The starting design is a nanobody (VHH) against a RelE/ParE family toxin from a gammaproteobacterial type II toxin-antitoxin system.

Target: MKTVVETENFEKKSNKIWTESEKEDFITWIAVRYKDGDVISGAQGVRKVRWRQGHSGKSGGVRVIYFNYLDDGEVWLLDIYPKNQQDNIKPTDAKKLKGDAK

Starting nanobody: QVQLVESGGGLVQAGGSLRLSCAASGFTISTYATHWYRQAPGKEREWVAAIFPVGDRTHYADSVKGRFTISRDNAKNTVYLQMNSLKPEDTAVYYCNVKRYLGGGEILSYWGQGTQVTVSS

Structure prediction before any mutation:
């Protein structure tokens, strides 16, 4: 089982987007399914995954940016944003989030 | 005391159906993420499906999508795995697992004892 680490950036942004229960649903899922997210080309293994809560059928859902550190057994949650507020993250920004986090 | 008990396993012919139950006692299963795993002899344990508290959201492994359905009955404190169109490769011990995030990177995880499913050709 992977340890899930919230970065300060992720914690601050997720608290504005999710209830504690919604965050718990995602964290218990990503701890097991960390390989399901798409690798962001050019971002040194940083991944993105889309997460939707039940009936969020409008432009609902979020994207979570994360990285799996194989040597530490850790999944680091780097960023989160509602899909309707931001288009695809730039690979250079994703790489910077990883570098700033660890 | 906290317990998870799987049941409903058995021998079934290919193309048949089984419904597995994961009955919880000592806690409220609807507040936990519930996962089904399976392990065939000589293989690593494989994730199968999950149901989550918020919105009863479900997820499935590609190998079972369209054939298996996970559901929860809150009144019976039980999660089910309906398995249809069973194939010999579905033969395994099926395990129920519940998870809850405690914060600070800590995830609580409890396992049942498992129930054997055998699919004959």
């Amino acid at each position: 089982m992977k340890t899930v680490v919230e970065t300060e950036n992720f914690e601050k942004k997720s608290n504005k987007i999710w209830t504690e229960s919604e965050k718990e649903d995602f964290i218990t899922w990503i701890a097991v399914r960390y390989k399901d997210g798409d690798v962001i080309s050019g971002a040194q293994g940083v991944r993105k995954v889309r997460w939707r809560q039940g009936h969020s059928g409008k432009s609902g859902g979020v994207r979570v940016i994360y990285f799996n550190y194989l040597d530490d057994g850790e999944v680091w949650l780097l960023d989160i944003y509602p899909k309707n507020q931001q288009d695809n993250i730039k690979p250079t920004d994703a790489k910077k989030l990883k570098g700033d986090a660890k | 005391q906290v317990q998870l008990v799987e049941s409903g396993g058995g021998l079934v012919q290919a193309g048949g159906s089984l419904r597995l139950s994961c009955a919880a006692s000592g806690f409220t299963i609807s507040t936990y993420a519930t996962h089904w795993y399976r392990q065939a002899p000589g293989k690593e344990r494989e994730w199968v499906a999950a149901i989550f508290p918020v919105g009863d959201r479900t997820h499935y492994a590609d190998s079972v999508k369209g054939r298996f359905t996970i559901s929860r009955d809150n009144a019976k404190n039980t999660v089910y795995l309906q398995m249809n169109s069973l194939k010999p490769e579905d033969t395994a011990v099926y395990y129920c697992n519940v998870k809850r995030y405690l914060g600070g990177g800590e995830i609580l995880s409890y396992w049942g004892q498992g129930t054997q499913v055998t699919v004959s050709s």

Residues are numbered sequentially along each chain, without an antibody numbering scheme. The nanobody straddles the target helix running from Ser21 to Val32. From CDR2, Phe52, Val54, Arg57 and His59 cover target Asp25, Trp29, Trp51 and their neighbours. From CDR3, Lys99, Arg100, Tyr101 and Ile107 reach target Met1, Glu6, Glu24, Ile27, Thr28 and Val32. Framework Trp47 rests on target Val32 and Arg33.

Every structure and binding effect here is computed rather than measured. Each trial mutates the reference, the best nanobody up to that point.

## Trial 1

Phe52 to Leu, Pro53 to Arg, Tyr101 to Thr and Ser109 to Arg together sharply reduce predicted binding. No reliable pose emerges. Threonine is probably too short to replace Tyr101's hydrogen bond to target Glu6 and its packing on Ile27, but the four effects cannot be separated.

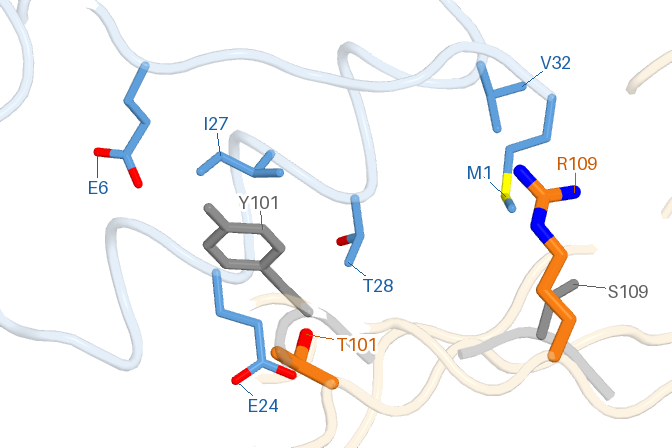
Tyr101 to Thr and Ser109 to Arg, overlaid on the reference pose near target Met1, Glu6 and Ile27, with old side chains gray, new ones orange and target residues blue. These views use one predicted model apiece and draw its polar contacts as dashes; the text goes by what most predictions agree on, which may be fewer bonds.

## Trial 2

With Arg57 to Glu, His59 to Phe and Lys99 to Tyr, predicted affinity is far lower. The complex cannot be modelled confidently. All three original residues touch the target, and one possible problem is a rigid ring where flexible Lys99 lay against target Thr28 and Val32.

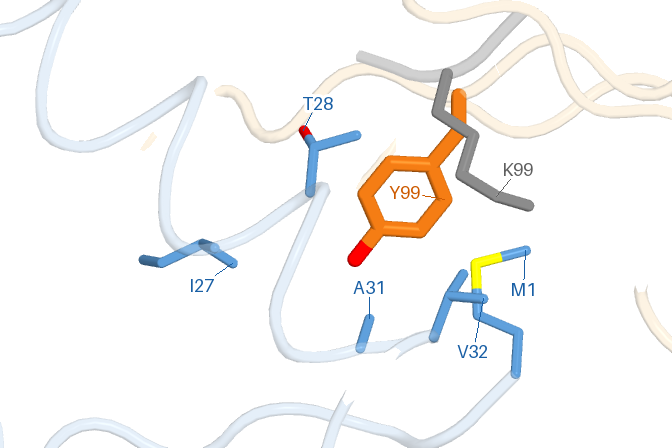
Lys99 to Tyr near target Met1, Thr28 and Val32.

## Trial 3

Phe52 to Leu, alone, improves predicted binding and gives a new reference. This CDR2 side chain keeps its contacts with target Asp25 and Trp51 but leaves Trp29. A smaller, non-aromatic hydrophobic group may sit more easily between the helix and Trp51.

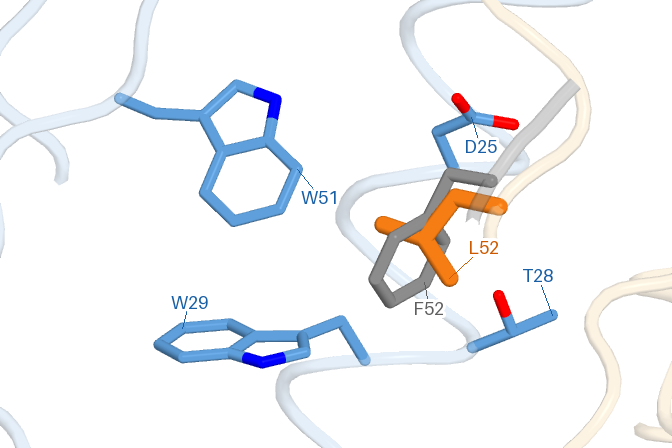
Phe52 to Leu beside target Asp25, Trp29 and Trp51.

## Trial 4

His59 to Phe is predicted to bind much worse. The new ring stays on target Trp29 but trades Trp51 for Val32 and Arg33, and the nanobody shifts. Despite new contacts with target Thr28, binder Val54 loses its backbone hydrogen bond to Asp25. The displaced pose may be the cost.

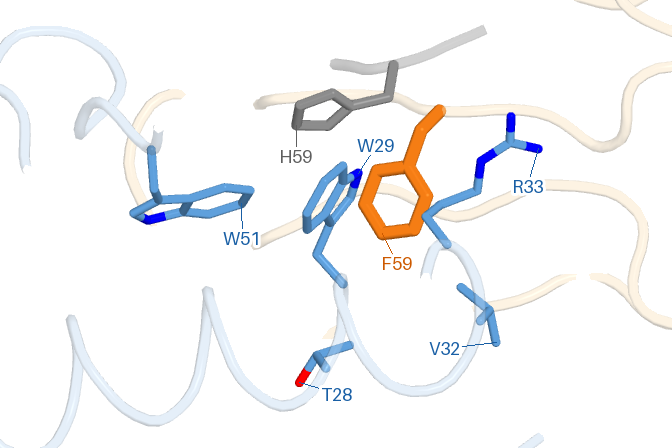
His59 to Phe among target Trp29, Val32, Arg33 and Trp51.

## Trial 5

Tyr101 to Asn greatly lowers predicted affinity. No dependable pose remains. Tyrosine packs on target Glu24 and Ile27 while hydrogen bonding to Glu6, and asparagine, although polar, presumably lacks the reach and surface to do both.

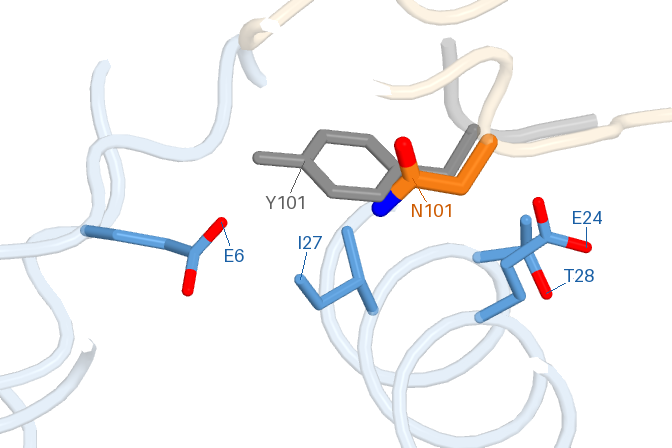
Tyr101 to Asn, overlaid on the reference pose near target Glu6, Glu24 and Ile27.

## Trial 6

Combining His59 to Phe, Gly105 to Arg and Leu108 to Thr is expected to reduce affinity. Phe59 again leaves target Trp51 and the pose shifts, pulling binder Val54 off target Ser21 and Glu22. A new salt bridge from binder Asp62 to target Arg33 evidently does not compensate. Neither CDR3 mutation makes a lasting contact.

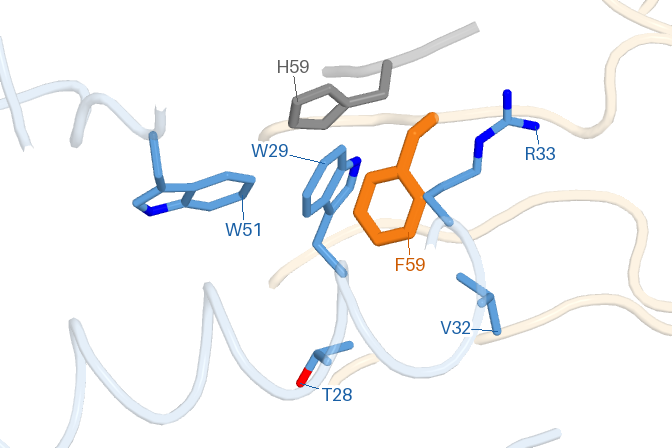
His59 to Phe with target Thr28, Trp29, Val32 and Trp51.

## Trial 7

Leu52 to Phe, Lys99 to Ile and Leu108 to Ile leave predicted binding essentially unchanged, so the reference stays. Phe52 exchanges target Trp51 for Thr28 and Trp29, Ile99 keeps Met1 and Thr28 but loses Val32, and Ile108 stays clear of the target. Since leucine was favored at 52 in isolation, opposing effects may cancel.

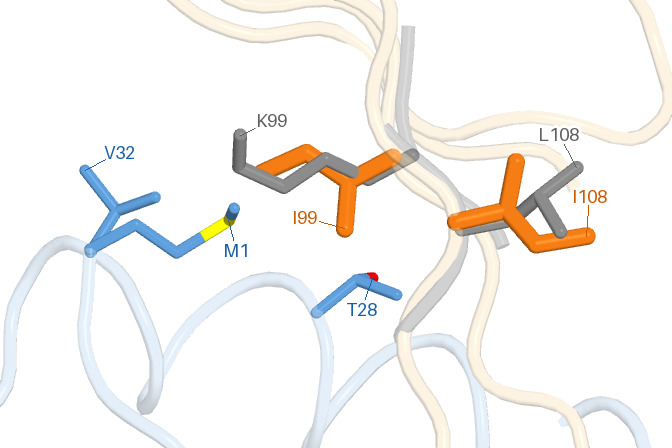
Lys99 to Ile and Leu108 to Ile, with target Met1, Thr28 and Val32.

## Trial 8

The variant with Pro53 to Lys, Arg57 to Phe, Tyr101 to His and Gly105 to Leu is predicted to bind worse. Lys53 gains a salt bridge to target Glu24, but His101 loses the hydrogen bond to Glu6, and Phe57 gives up Trp51 and the bond to Arg52's backbone. Leu105 finds no partner. Losing tyrosine is a plausible cause, given trial 5.

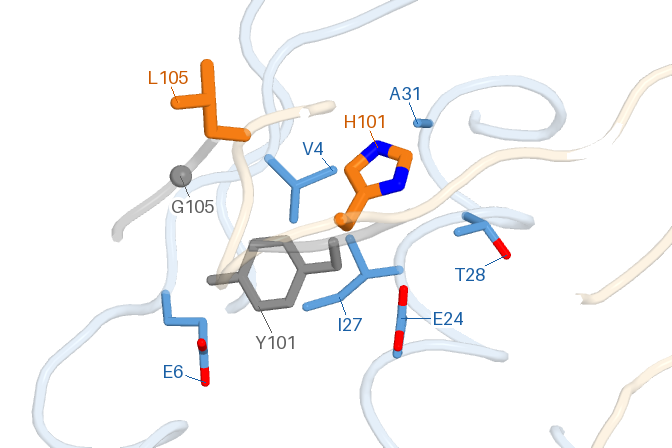
Tyr101 to His and Gly105 to Leu near target Val4, Glu6, Glu24 and Ile27.

## Trial 9

Gly55 to Asn reduces predicted binding substantially. The glycine has no steady contact and the asparagine only grazes target Gly54, so the contacts do not explain the drop.

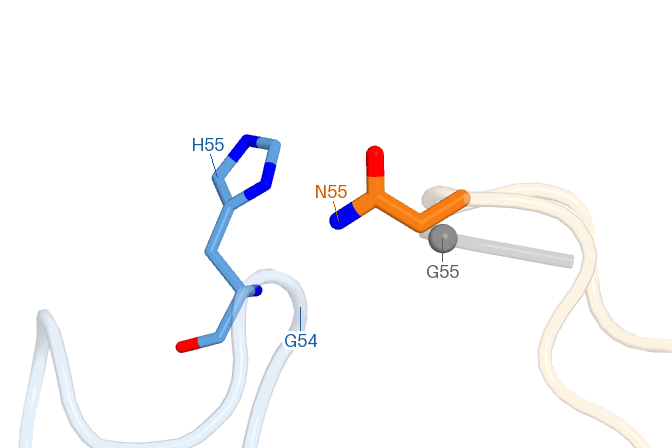
Gly55 to Asn near target Gly54 and His55.

## Trial 10

After Ala33 to His, Pro53 to Leu and Val54 to Asp, predicted affinity is much lower. The model finds no convincing pose. Val54 lay against target Ser21, Glu22 and Asp25, where another carboxylate would probably be repelled. The bulkier His33 in CDR1 might also crowd target Thr28.

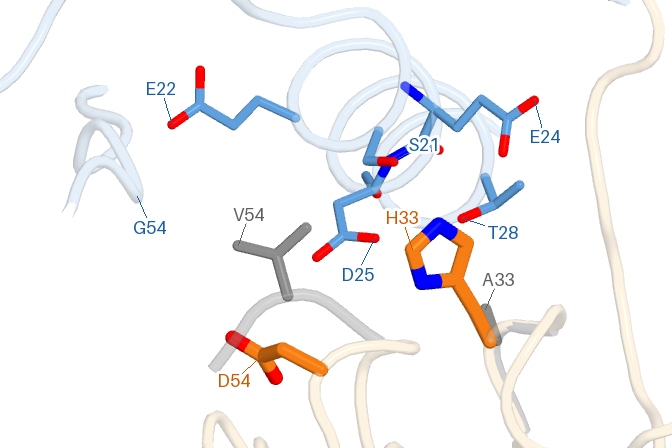
Val54 to Asp and Ala33 to His, overlaid on the reference pose near target Glu22, Asp25 and Thr28.

## Trial 11

Pro53 to Lys by itself makes no real difference to predicted binding and is not kept. Proline only brushed target Asp25, whereas lysine bonds to it through the backbone and forms a salt bridge with Glu24. Binder Arg100 loses its own bridge to Glu24, however, so one ion pair appears simply to replace another.

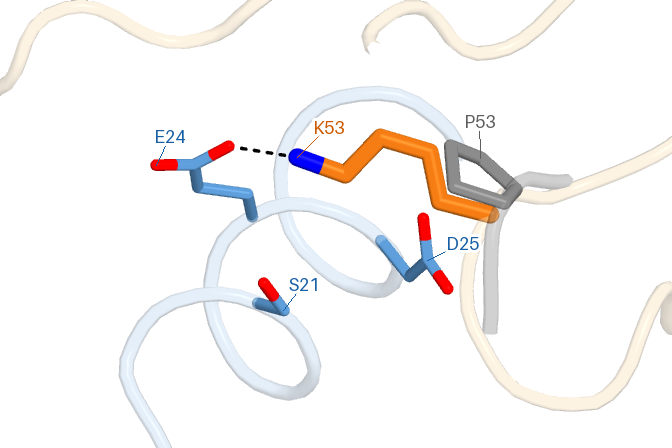
Pro53 to Lys beside target Ser21, Glu24 and Asp25.

## Trial 12

With Ile29 to Leu, Arg57 to Ala and Lys99 to Met, predicted affinity holds about level and the reference stands. Position 29 stays off the interface, and Ala57 sheds arginine's contacts with target Trp51 and Arg52. Met99 covers target Met1, Thr28 and Val32 just as lysine did, suggesting that this site uses the hydrocarbon chain more than the charge.

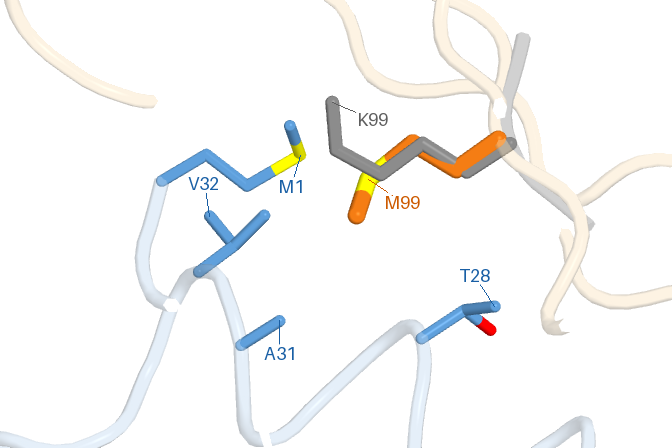
Lys99 to Met against target Met1, Thr28 and Val32.

## Trial 13

Leu52 to Phe, Pro53 to Asp and His59 to Lys are expected to reduce affinity severely. No pose can be trusted. Asp53 would bring negative charge toward target Glu24 and Asp25, and Lys59 removes a ring from Trp29 and Trp51. Either could contribute.

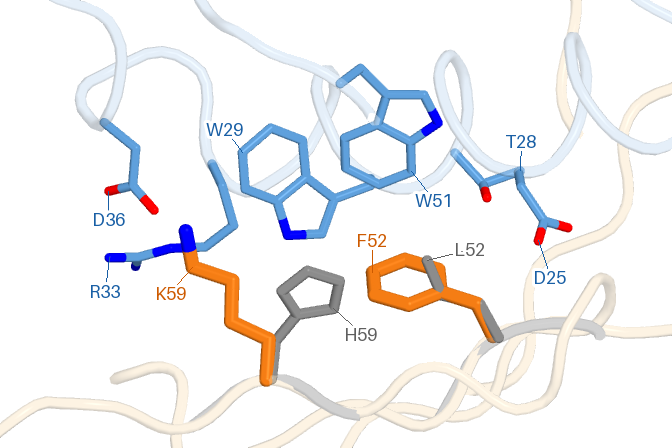
His59 to Lys and Leu52 to Phe, overlaid on the reference pose near target Asp25, Trp29 and Trp51.

## Trial 14

Three CDR3 mutations, Lys99 to Thr, Gly105 to Asp and Ile107 to Val, give far lower predicted affinity. The binding mode becomes uncertain. Shortening residues 99 and 107 may uncover target Met1, which both contact, while Asp105 adds negative charge near an already acidic surface.

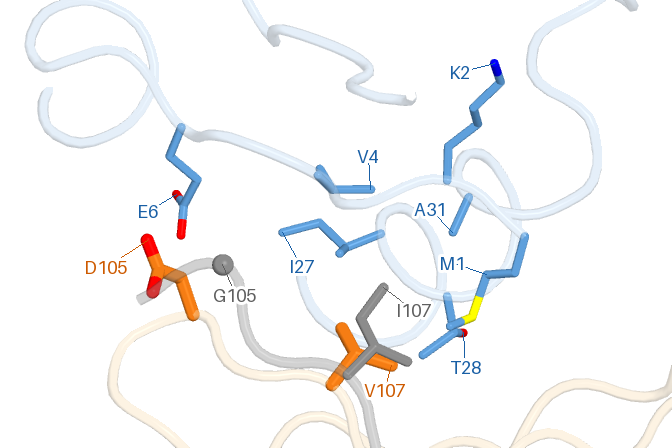
Ile107 to Val and Gly105 to Asp, overlaid on the reference pose near target Met1, Val4 and Glu6.

## Trial 15

A design carrying Leu52 to Arg, Val54 to Lys, Tyr101 to Trp and Gly105 to Thr is predicted to bind far worse. It yields no credible complex. Two hydrophobic CDR2 contacts become long charged chains, and tryptophan lacks the hydroxyl that tyrosine can offer target Glu6. No single cause can be assigned.

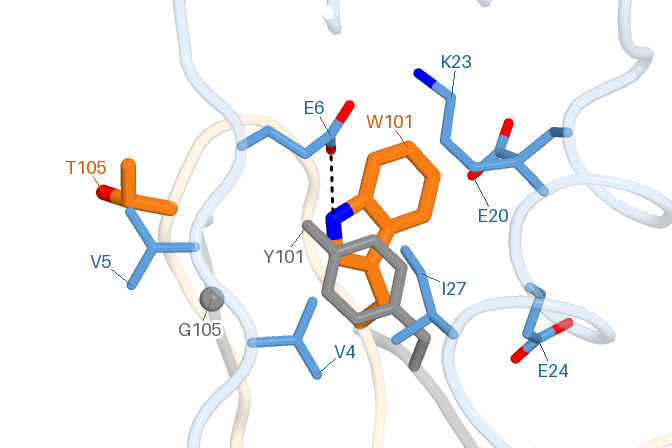
Tyr101 to Trp and Gly105 to Thr near target Val4, Glu6, Glu24 and Ile27.

## Trial 16

Pro53 to Lys, Arg57 to Ser and Lys99 to Leu raise predicted affinity, and all three enter the reference. Lys53 again takes over target Glu24 from binder Arg100, and both bonds to and packs on Asp25. Ser57 gives up arginine's contacts, while Leu99 covers target Met1 and Thr28 without Val32. Lys53 alone was neutral, so the gain seems to need one or both of its partners, perhaps through leucine's better match to a largely nonpolar patch.

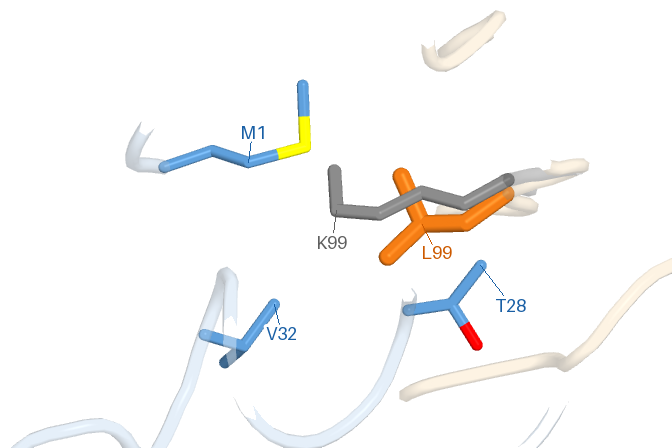
Lys99 to Leu with target Met1, Thr28 and Val32.

## Trial 17

Predicted binding is about the same after Ala50 to Asp, Val54 to Thr and Gly55 to Lys, and none is retained. Thr54 adds a side-chain hydrogen bond to target Asp25 but loses valine's packing on Ser21 and Glu22, possibly an even trade. Asp50 only skims target Trp29, and Lys55 makes no lasting contact.

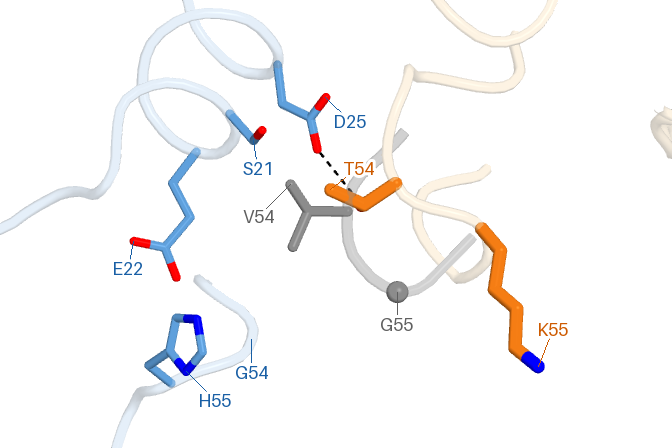
Val54 to Thr and Gly55 to Lys near target Ser21, Glu22, Asp25 and Gly54.

## Trial 18

Gly55 to Asn, His59 to Phe, Gly104 to Arg and Gly105 to Arg are expected to enhance affinity, and this variant becomes the reference. Asn55 hydrogen bonds to the backbone of target Gln53, on which binder Ser57 now packs. Phe59 holds both target Trp29 and Trp51. Arg105 packs on target Val5 and forms a salt bridge with Glu74, while Arg104 has no steady partner.

Asn55 and Phe59 were each strongly unfavorable alone in an earlier reference. Replacing Arg57 with serine may have made room for them, but no trial isolates that explanation.

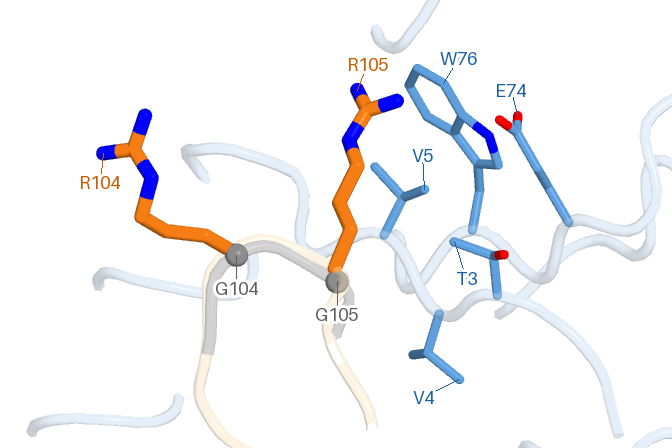
Gly105 to Arg and Gly104 to Arg near target Val5, Glu74 and Trp76.

## The final design

The trial 18 variant is the best overall, with a confidently modelled interface and far higher predicted affinity than the start. It carries Leu52, Lys53, Asn55, Ser57, Phe59, Leu99, Arg104 and Arg105.

Final nanobody: QVQLVESGGGLVQAGGSLRLSCAASGFTISTYATHWYRQAPGKEREWVAAILKVNDSTFYADSVKGRFTISRDNAKNTVYLQMNSLKPEDTAVYYCNVLRYLGRREILSYWGQGTQVTVSS

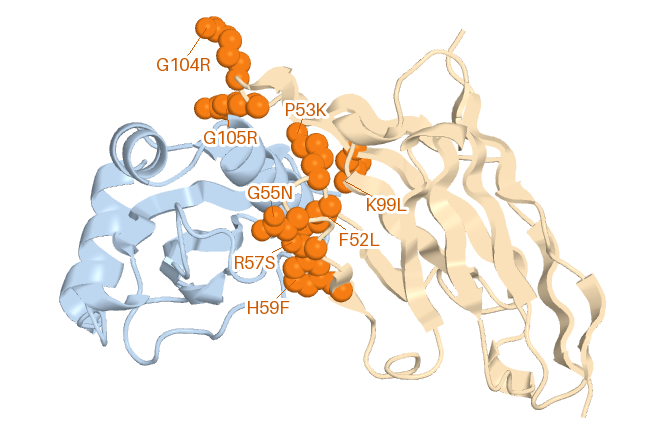
The final complex, with the target pale blue, the nanobody pale orange and the mutated side chains as orange spheres.

## What the target wants

The predictions favor a binder that grips the target helix from both sides. In CDR2, that means leucine at 52 against target Asp25 and Trp51, a small uncharged residue at 54 with its backbone bonded to Asp25, and a ring at 59 spanning Trp29 and Trp51. In CDR3, they favor tyrosine at 101 for target Glu6, Glu24 and Ile27, with aliphatic side chains at 99 and 107 over Met1. Framework Trp47 covers target Val32 and Arg33 but was never varied.

Lys53 and Arg105 supply salt bridges to target Glu24 and Glu74, although neither shows a benefit on its own. Asn55 and Phe59 are favored only in the final combination, which includes a small residue at 57.

The predictions argue against replacing Tyr101 and against mutations that push CDR2 off target Ser21 to Asp25. More tentatively, since each was tried only alongside other mutations, they disfavor acidic residues at 53, 54 and 105 and charged ones at 52 and 54.